# Designing an antibody against ribosomal protein bL21

An arginine, long and positively charged, sits on a strand of the bacterial large ribosomal subunit protein bL21, with a leucine on either side. That strand is part of the site addressed here by an antibody Fv. All the structures and binding outcomes that follow come from computation, not measurement.

Target sequence: MYAVAEIAGMQTQVSEGLRLRVPLLKGEAGAKVQFDKVLAIVDGADIRYGTPLLEGVSVEATIVLHGKGRKVICFKKKRRKGFVLKKGHRQNYTVLSVDKISA

Starting design: VH: QVQLVQSGGEVKKPGASVKVSCKASGYTFTDFPISWVRQAPGQGLEWMGWIYALKDETNYEQKFQGRVTMTTDTSTGTAYMELRSLTSDDTAVYYCARNAPFIEDPDKPGDLEVWGQGTTVTVSS VL: DIQLTQSPDSLAVSLGERATINCKSSQSLFNRKTDFNDLAWYQQKPGQPPKLLIYWASTRESGVPDRFSGSGSGTDFTLTISSLQAEDVAVYYCQQYYTDPSTFGGGTKVDIK

Predicted complex (target, then binder):
Amino acid sequence: MYAVAEIAGMQTQVSEGLRLRVPLLKGEAGAKVQFDKVLAIVDGADIRYGTPLLEGVSVEATIVLHGKGRKVICFKKKRRKGFVLKKGHRQNYTVLSVDKISA
Amino acid sequence: QVQLVQSGGEVKKPGASVKVSCKASGYTFTDFPISWVRQAPGQGLEWMGWIYALKDETNYEQKFQGRVTMTTDTSTGTAYMELRSLTSDDTAVYYCARNAPFIEDPDKPGDLEVWGQGTTVTVSS
Amino acid sequence: DIQLTQSPDSLAVSLGERATINCKSSQSLFNRKTDFNDLAWYQQKPGQPPKLLIYWASTRESGVPDRFSGSGSGTDFTLTISSLQAEDVAVYYCQQYYTDPSTFGGGTKVDIK
């Protein structure tokens, strides 16, 4: 069974007991977090869709850690005075451990 | 609460077989692999293999290939490990443990998050 | 197969002092798919099953006291107990789950001096 929940503005597939990487969230490692914006629950062949959100459904998780993703080189050209600028970018993330999906 | 409860200890003669059960509760049984690990008296931990009911897959350590069979009963949430042709070298505590796969590498079992209490198997003449 | 070599085999540490346990892998445990090292540490007290302390080399499992920390990458890993308590008397094992067959280190017995 898994749920599709909105986490940090992104639709994310989550399952009870699994660990996953999501966009950076506020909170300390060990903190409990709850997500009420659940779009769907998928349990084998049984699919519950929200219109647009399922009522009475939430995802409870614990923050495991925060980290920085791999450095992504964004090639950006600024042609003033004849120079080229390379800019590195990292996407910060949070690892969650999903404790419970309350349906 | 996630819990693994194993069957009781057994005494066997050389050449016999043993089948240890591992009853899972508190989670969706088919979503996680179960590993089997044994520990001979005074010795370290030895991985035997895993079973993943969702994918109908097993993977055994080569040492046990041909002697071990791991199965599940998904209706009861129970994993089984059967070891055949026992010798005195098979005297050990046998543990089941739930793997913790990471969703970014879902086919890989992962670390062993939850352990059963262990089942002592003694092989003696 | 990946071999894990733990050192020392045993150590005695005074209460409140630091205990340091090393685990060396015969090959890198860095998982390029996840950017984590696939190494775990377990504590086993007499008559009990192992208990997970650390996974991904440095991530504490929920409920594990802050005095336990893991470090290292690639082939060299360390478990540190910053202030040994009486309840920390146990055997400690590292485990790689990078590739099957999964393997364990030989264990390190920690006692109070």

Numbering runs sequentially along each chain. Antibody residues are marked heavy or light, and all others belong to the target. Each candidate is made from the working design, the best so far, and compared with it.

## Heavy F32H and light T59V

Heavy Phe32 rests against Gly17 and Leu18, while light Thr59 grazes Val64 and Leu65. Does a candidate with heavy F32H and light T59V hold the target more tightly? Seemingly not; its predicted grip loosens, and both mutations are dropped.

No reliable pose emerges. The more polar histidine may suit Leu18 poorly, but the two changes are not separated.

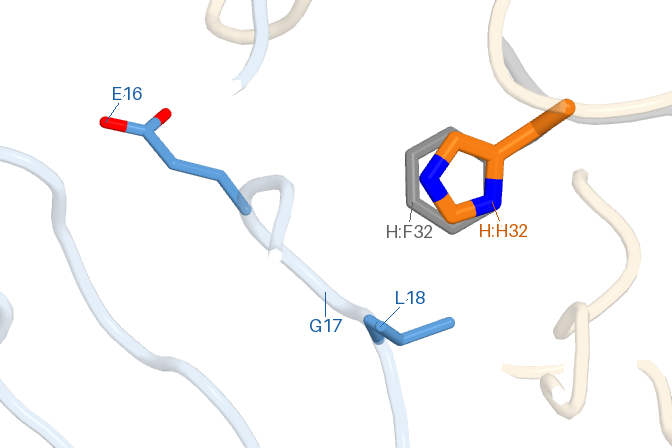
Heavy F32H near Glu16, Gly17 and Leu18, with the old side chain gray, the new one orange and target residues blue. The close-ups each come from a single predicted structure, whose polar contacts are dashed; a bond that most other predictions lack is treated as absent in the text.

## Light D35L and F36I

Light Asp35 lies against Arg70 and forms a salt bridge with it; light Phe36 brushes Arg21, Tyr93 and Val95. Do D35L and F36I leave affinity intact? No, predicted affinity drops, so neither stays.

The complex cannot be modelled with confidence. Leucine cannot supply the salt bridge, though losing the aromatic ring could also matter.

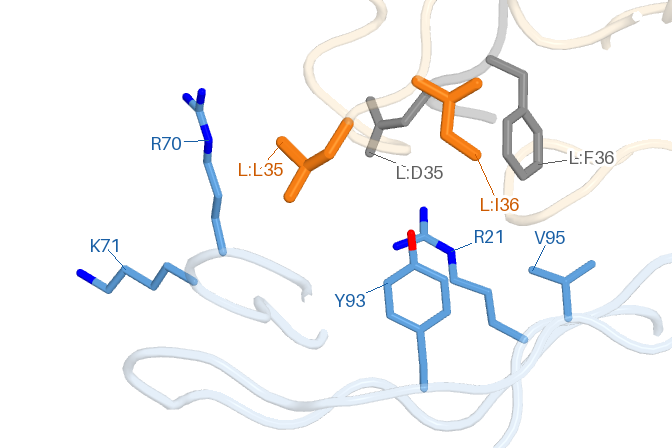
Light D35L and F36I with Arg21, Arg70, Lys71, Tyr93 and Val95.

## Heavy D31F

Heavy Asp31 only skims Met1. If the D31F candidate were built, would it beat the working design? Probably not; it is predicted to fall short and is set aside.

Its placement is uncertain, and so slight an original contact explains little. A bulky, oily ring may fit this edge badly.

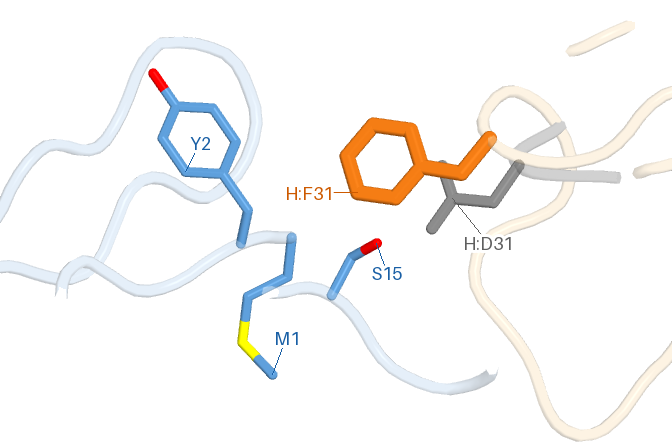
Heavy D31F with Met1, Tyr2 and Ser15.

## Light D35Y

Light Asp35, the partner of Arg70, now changes alone. Does D35Y tighten the hold? Apparently not; the modelled grip weakens, and aspartate stays.

Again there is no dependable pose. Both leucine and tyrosine remove the negative charge, which suggests that Arg70 favors an acidic partner.

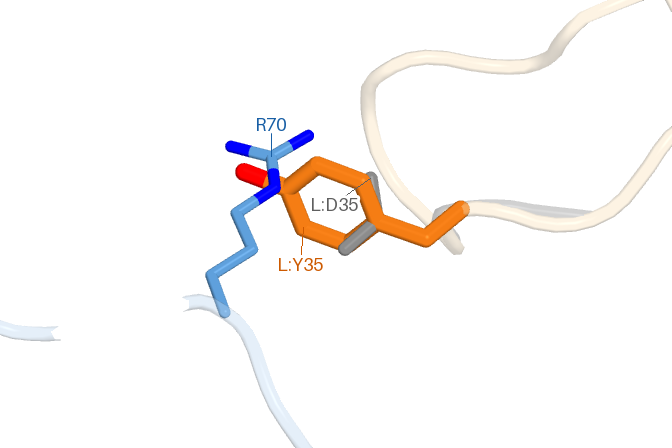
Light D35Y beside Arg70, with the candidate laid onto the earlier design's pose.

## Heavy G110Q

Heavy Gly110, in CDR-H3, makes no lasting contact with the target. Does G110Q leave affinity unchanged? No, predicted affinity actually rises, and this candidate becomes the working design.

The glutamine has no stable contact either, but heavy Ile103 now packs against Leu18. Replacing a flexible glycine may steady the loop.

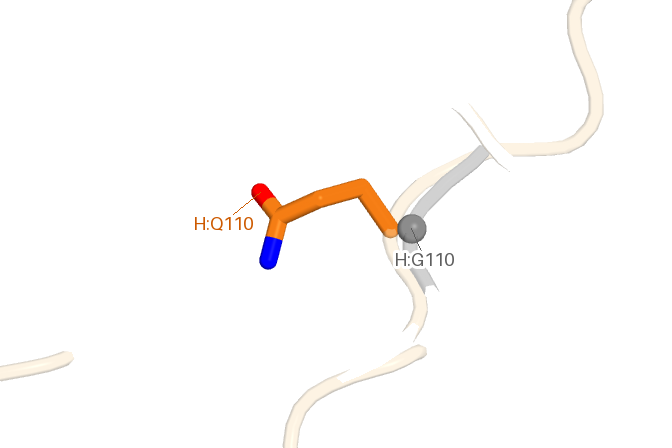
Heavy G110Q, with no target residue close enough to be drawn.

## Heavy D31N

Heavy Asp31 still has just its faint contact with Met1. Would a D31N candidate outdo the working design? Probably not; the two are predicted to be about even, so aspartate remains.

Asparagine lightly touches Met1, Ser15 and Glu16. Taken with the phenylalanine result, this suggests that a small polar side chain matters more here than charge.

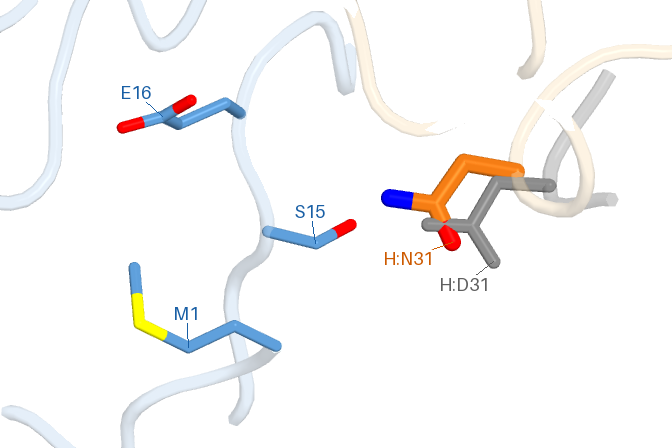
Heavy D31N with Met1, Ser15 and Glu16.

## Light T59A

Light Thr59 sits at the fringe of Val64 and Leu65. Does T59A grip more firmly? Seemingly not; the predicted hold stays similar, and the mutation is not kept.

Alanine grazes the same residues, while light Trp56 loses its packing on Leu65. The threonine hydroxyl appears dispensable.

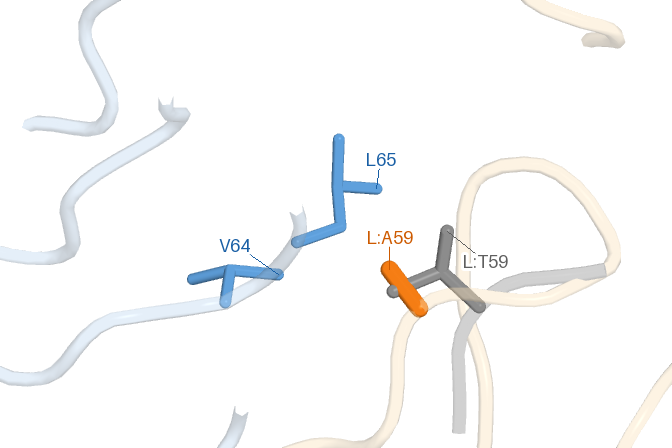
Light T59A near Val64 and Leu65.

## Light W56K

Light Trp56 lies against Arg19, Leu65 and Val95. Does affinity survive W56K? No, it falls sharply in the prediction, and tryptophan stays.

No trustworthy pose is found. A broad ring can cover both hydrophobic side chains and the arginine, whereas lysine probably gives up that packing and brings a like charge toward Arg19.

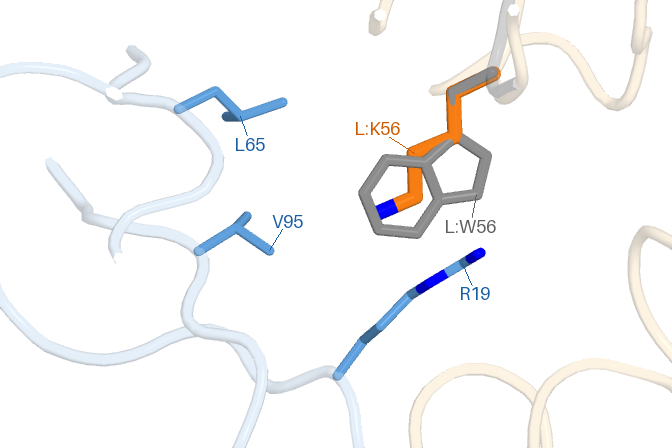
Light W56K with Arg19, Leu65 and Val95, the candidate laid onto the earlier design's pose.

## Heavy E113S

Heavy Glu113 forms a salt bridge with Arg19. If built, would the E113S candidate bind better? Probably not; the prediction puts it about level, leaving the working design as it is.

Serine makes no steady contact. The lost bridge may be redundant, since heavy Asp111 also pairs with Arg19.

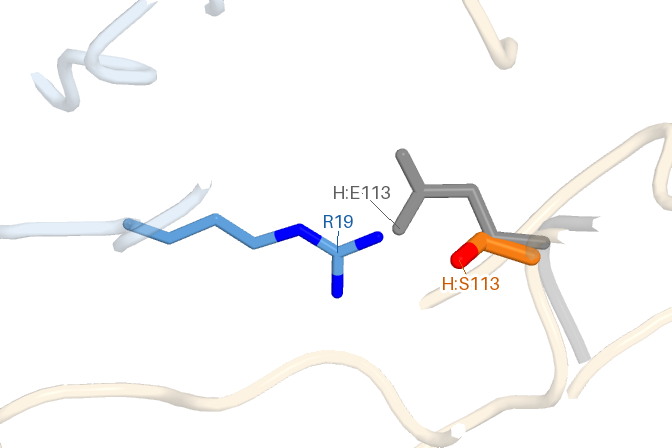
Heavy E113S beside Arg19.

## Heavy L54K and light T59V

Heavy Leu54 has no persistent target contact, and light Thr59 skims Val64 and Leu65. Do heavy L54K and light T59V strengthen the hold? Seemingly yes; the predicted grip tightens, and both are carried forward.

Lysine stays clear of the target and valine keeps the same faint contacts, so the interface does not explain the gain. Valine's acceptance here does point toward heavy F32H as the earlier problem.

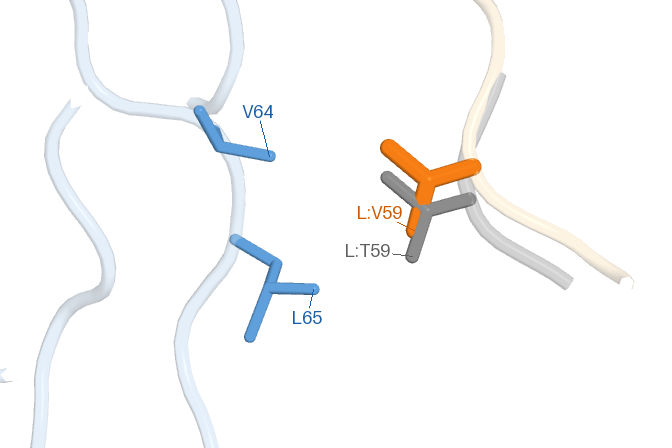
Light T59V near Val64 and Leu65.

## Heavy I103K and D111E

Heavy Ile103 packs on Leu20 and makes a backbone-to-backbone hydrogen bond with Arg19, which also has a salt bridge to heavy Asp111. Do I103K and D111E leave affinity where it was? No, predicted affinity climbs greatly, and both join the working design.

Heavy Lys103 keeps the backbone bond, lies along Leu18 and Leu20, and hydrogen-bonds to the backbone of Gln13. Heavy Glu111 retains the salt bridge, while heavy Glu113 loses its own. Lysine's oily stem and polar tip seem well suited, but glutamate's longer reach may share the credit.

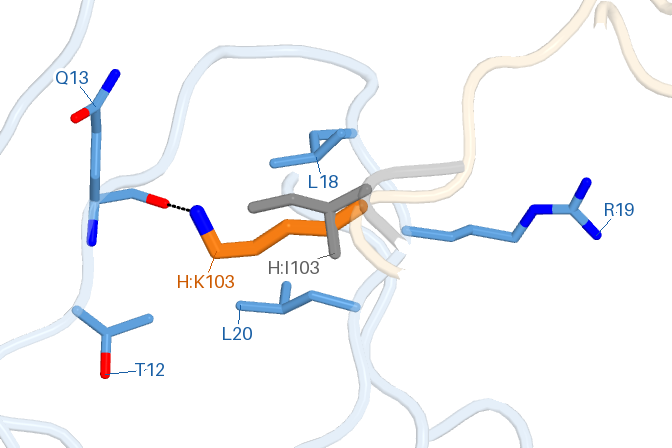
Heavy I103K with Thr12, Gln13, Leu18, Arg19 and Leu20.

## Light R32N and F36N

Light Arg32 has a backbone hydrogen bond to Arg70, and light Phe36 by now packs against Leu65 and Tyr93. Would a candidate with R32N and F36N come out ahead? Probably not; it is expected to bind less well and is discarded.

Light Asn32 merely brushes Arg70, and light Asn36 does the same to Leu65. Light Tyr55 and light Val59 gain packing on Val64, apparently too little to offset the lost bond, the lost ring, or both.

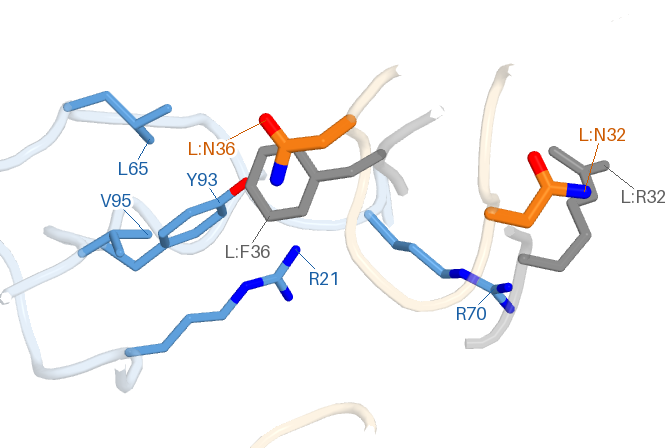
Light R32N and F36N with Arg21, Leu65, Arg70, Tyr93 and Val95.

## Heavy P101V

Heavy Pro101 rests on Leu18. Does P101V hold on more tightly? Seemingly yes; the modelled grip improves, and valine enters the working design.

It preserves the Leu18 packing and adds a backbone-to-backbone hydrogen bond with Arg19. Proline lacks an amide hydrogen and restricts the chain, so replacing it plausibly lets the loop pair better with the target strand.

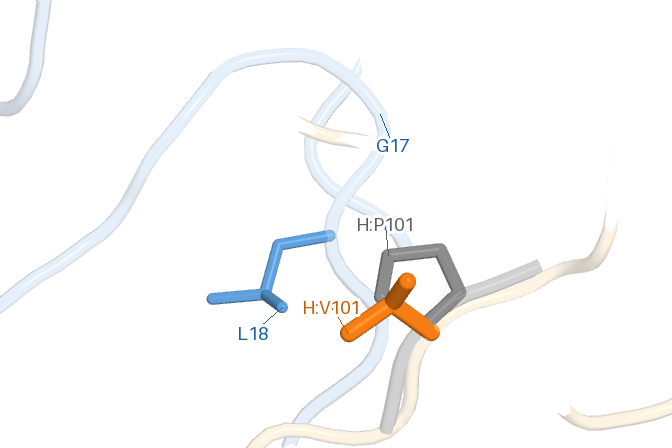
Heavy P101V with Gly17 and Leu18.

## Light V59G

Light Val59 lightly touches Val64 and Leu65. Is affinity intact after V59G? No, the computed affinity drops, so valine stays.

Glycine grazes only Leu65, although light Tyr55 gains packing on Val64. Since alanine was tolerated earlier, the cost may come from a more flexible backbone or from having no side chain at all.

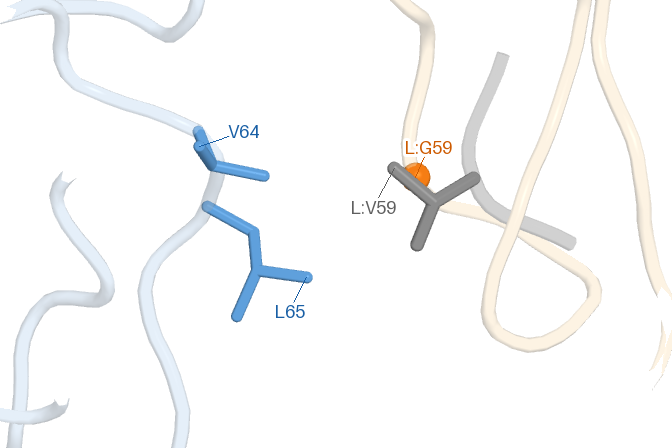
Light V59G near Val64 and Leu65.

## Heavy K103F and light V59F

Heavy Lys103 bonds to the backbones of Gln13 and Arg19 and packs on Leu18 and Leu20; light Val59 skims Val64 and Leu65. Would heavy K103F with light V59F beat the working design? Probably not; it is predicted to fall far short, and neither mutation is kept.

Heavy Phe103 keeps the leucine packing and the Arg19 bond, but rests on Gln13 without a hydrogen bond. Light Phe59 packs on Leu65, and heavy Phe32 on Leu18. The missing bond is a plausible cause, though either new ring could also strain the fit.

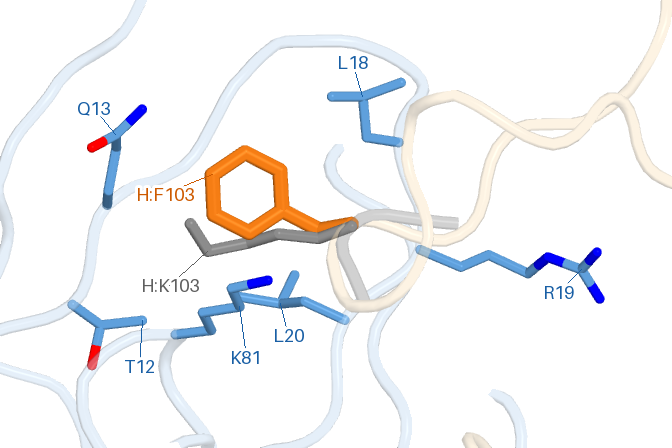
Heavy K103F with Thr12, Gln13, Leu18, Arg19, Leu20 and Lys81.

## The resulting design

The best design carries heavy L54K, P101V, I103K, G110Q and D111E, plus light T59V. It is predicted to bind far better than the start, with a confidently modelled interface.

Final sequence: VH: QVQLVQSGGEVKKPGASVKVSCKASGYTFTDFPISWVRQAPGQGLEWMGWIYAKKDETNYEQKFQGRVTMTTDTSTGTAYMELRSLTSDDTAVYYCARNAVFKEDPDKPQELEVWGQGTTVTVSS VL: DIQLTQSPDSLAVSLGERATINCKSSQSLFNRKTDFNDLAWYQQKPGQPPKLLIYWASVRESGVPDRFSGSGSGTDFTLTISSLQAEDVAVYYCQQYYTDPSTFGGGTKVDIK

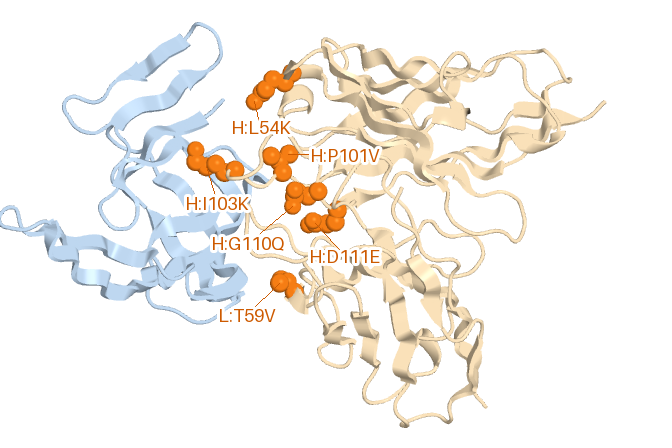
The whole final complex, with the target pale blue, the antibody pale orange and the side chains that differ from the start as orange spheres.

## What this target wants

The predictions favor a CDR-H3 that pairs with the target strand, with heavy Val101 and heavy Lys103 bonding to the Arg19 backbone. These two and heavy Phe102 cover Leu18 and Leu20, and the lysine also reaches the Gln13 backbone.

The favored design meets the target's arginines with acids: heavy Glu111 for Arg19, heavy Glu104 for Arg21 and light Asp35 for Arg70. A further acid at heavy 113 appears optional. Aromatic rings supply much of the remaining packing, with light Trp56 on Arg19, Leu65 and Val95, light Tyr55 on Arg19, light Phe36 on Leu65 and Tyr93, and heavy Phe32 on Gly17.

Small side chains seem to suit the edges, polar at heavy 31 and valine-sized or a little smaller at light 59. The predictions argue against lysine at light 56, an uncharged replacement at light 35, phenylalanine at heavy 31, proline at heavy 101, and glycine at heavy 110 or light 59. They also disfavor phenylalanines at heavy 103 and light 59 together, despite the added packing.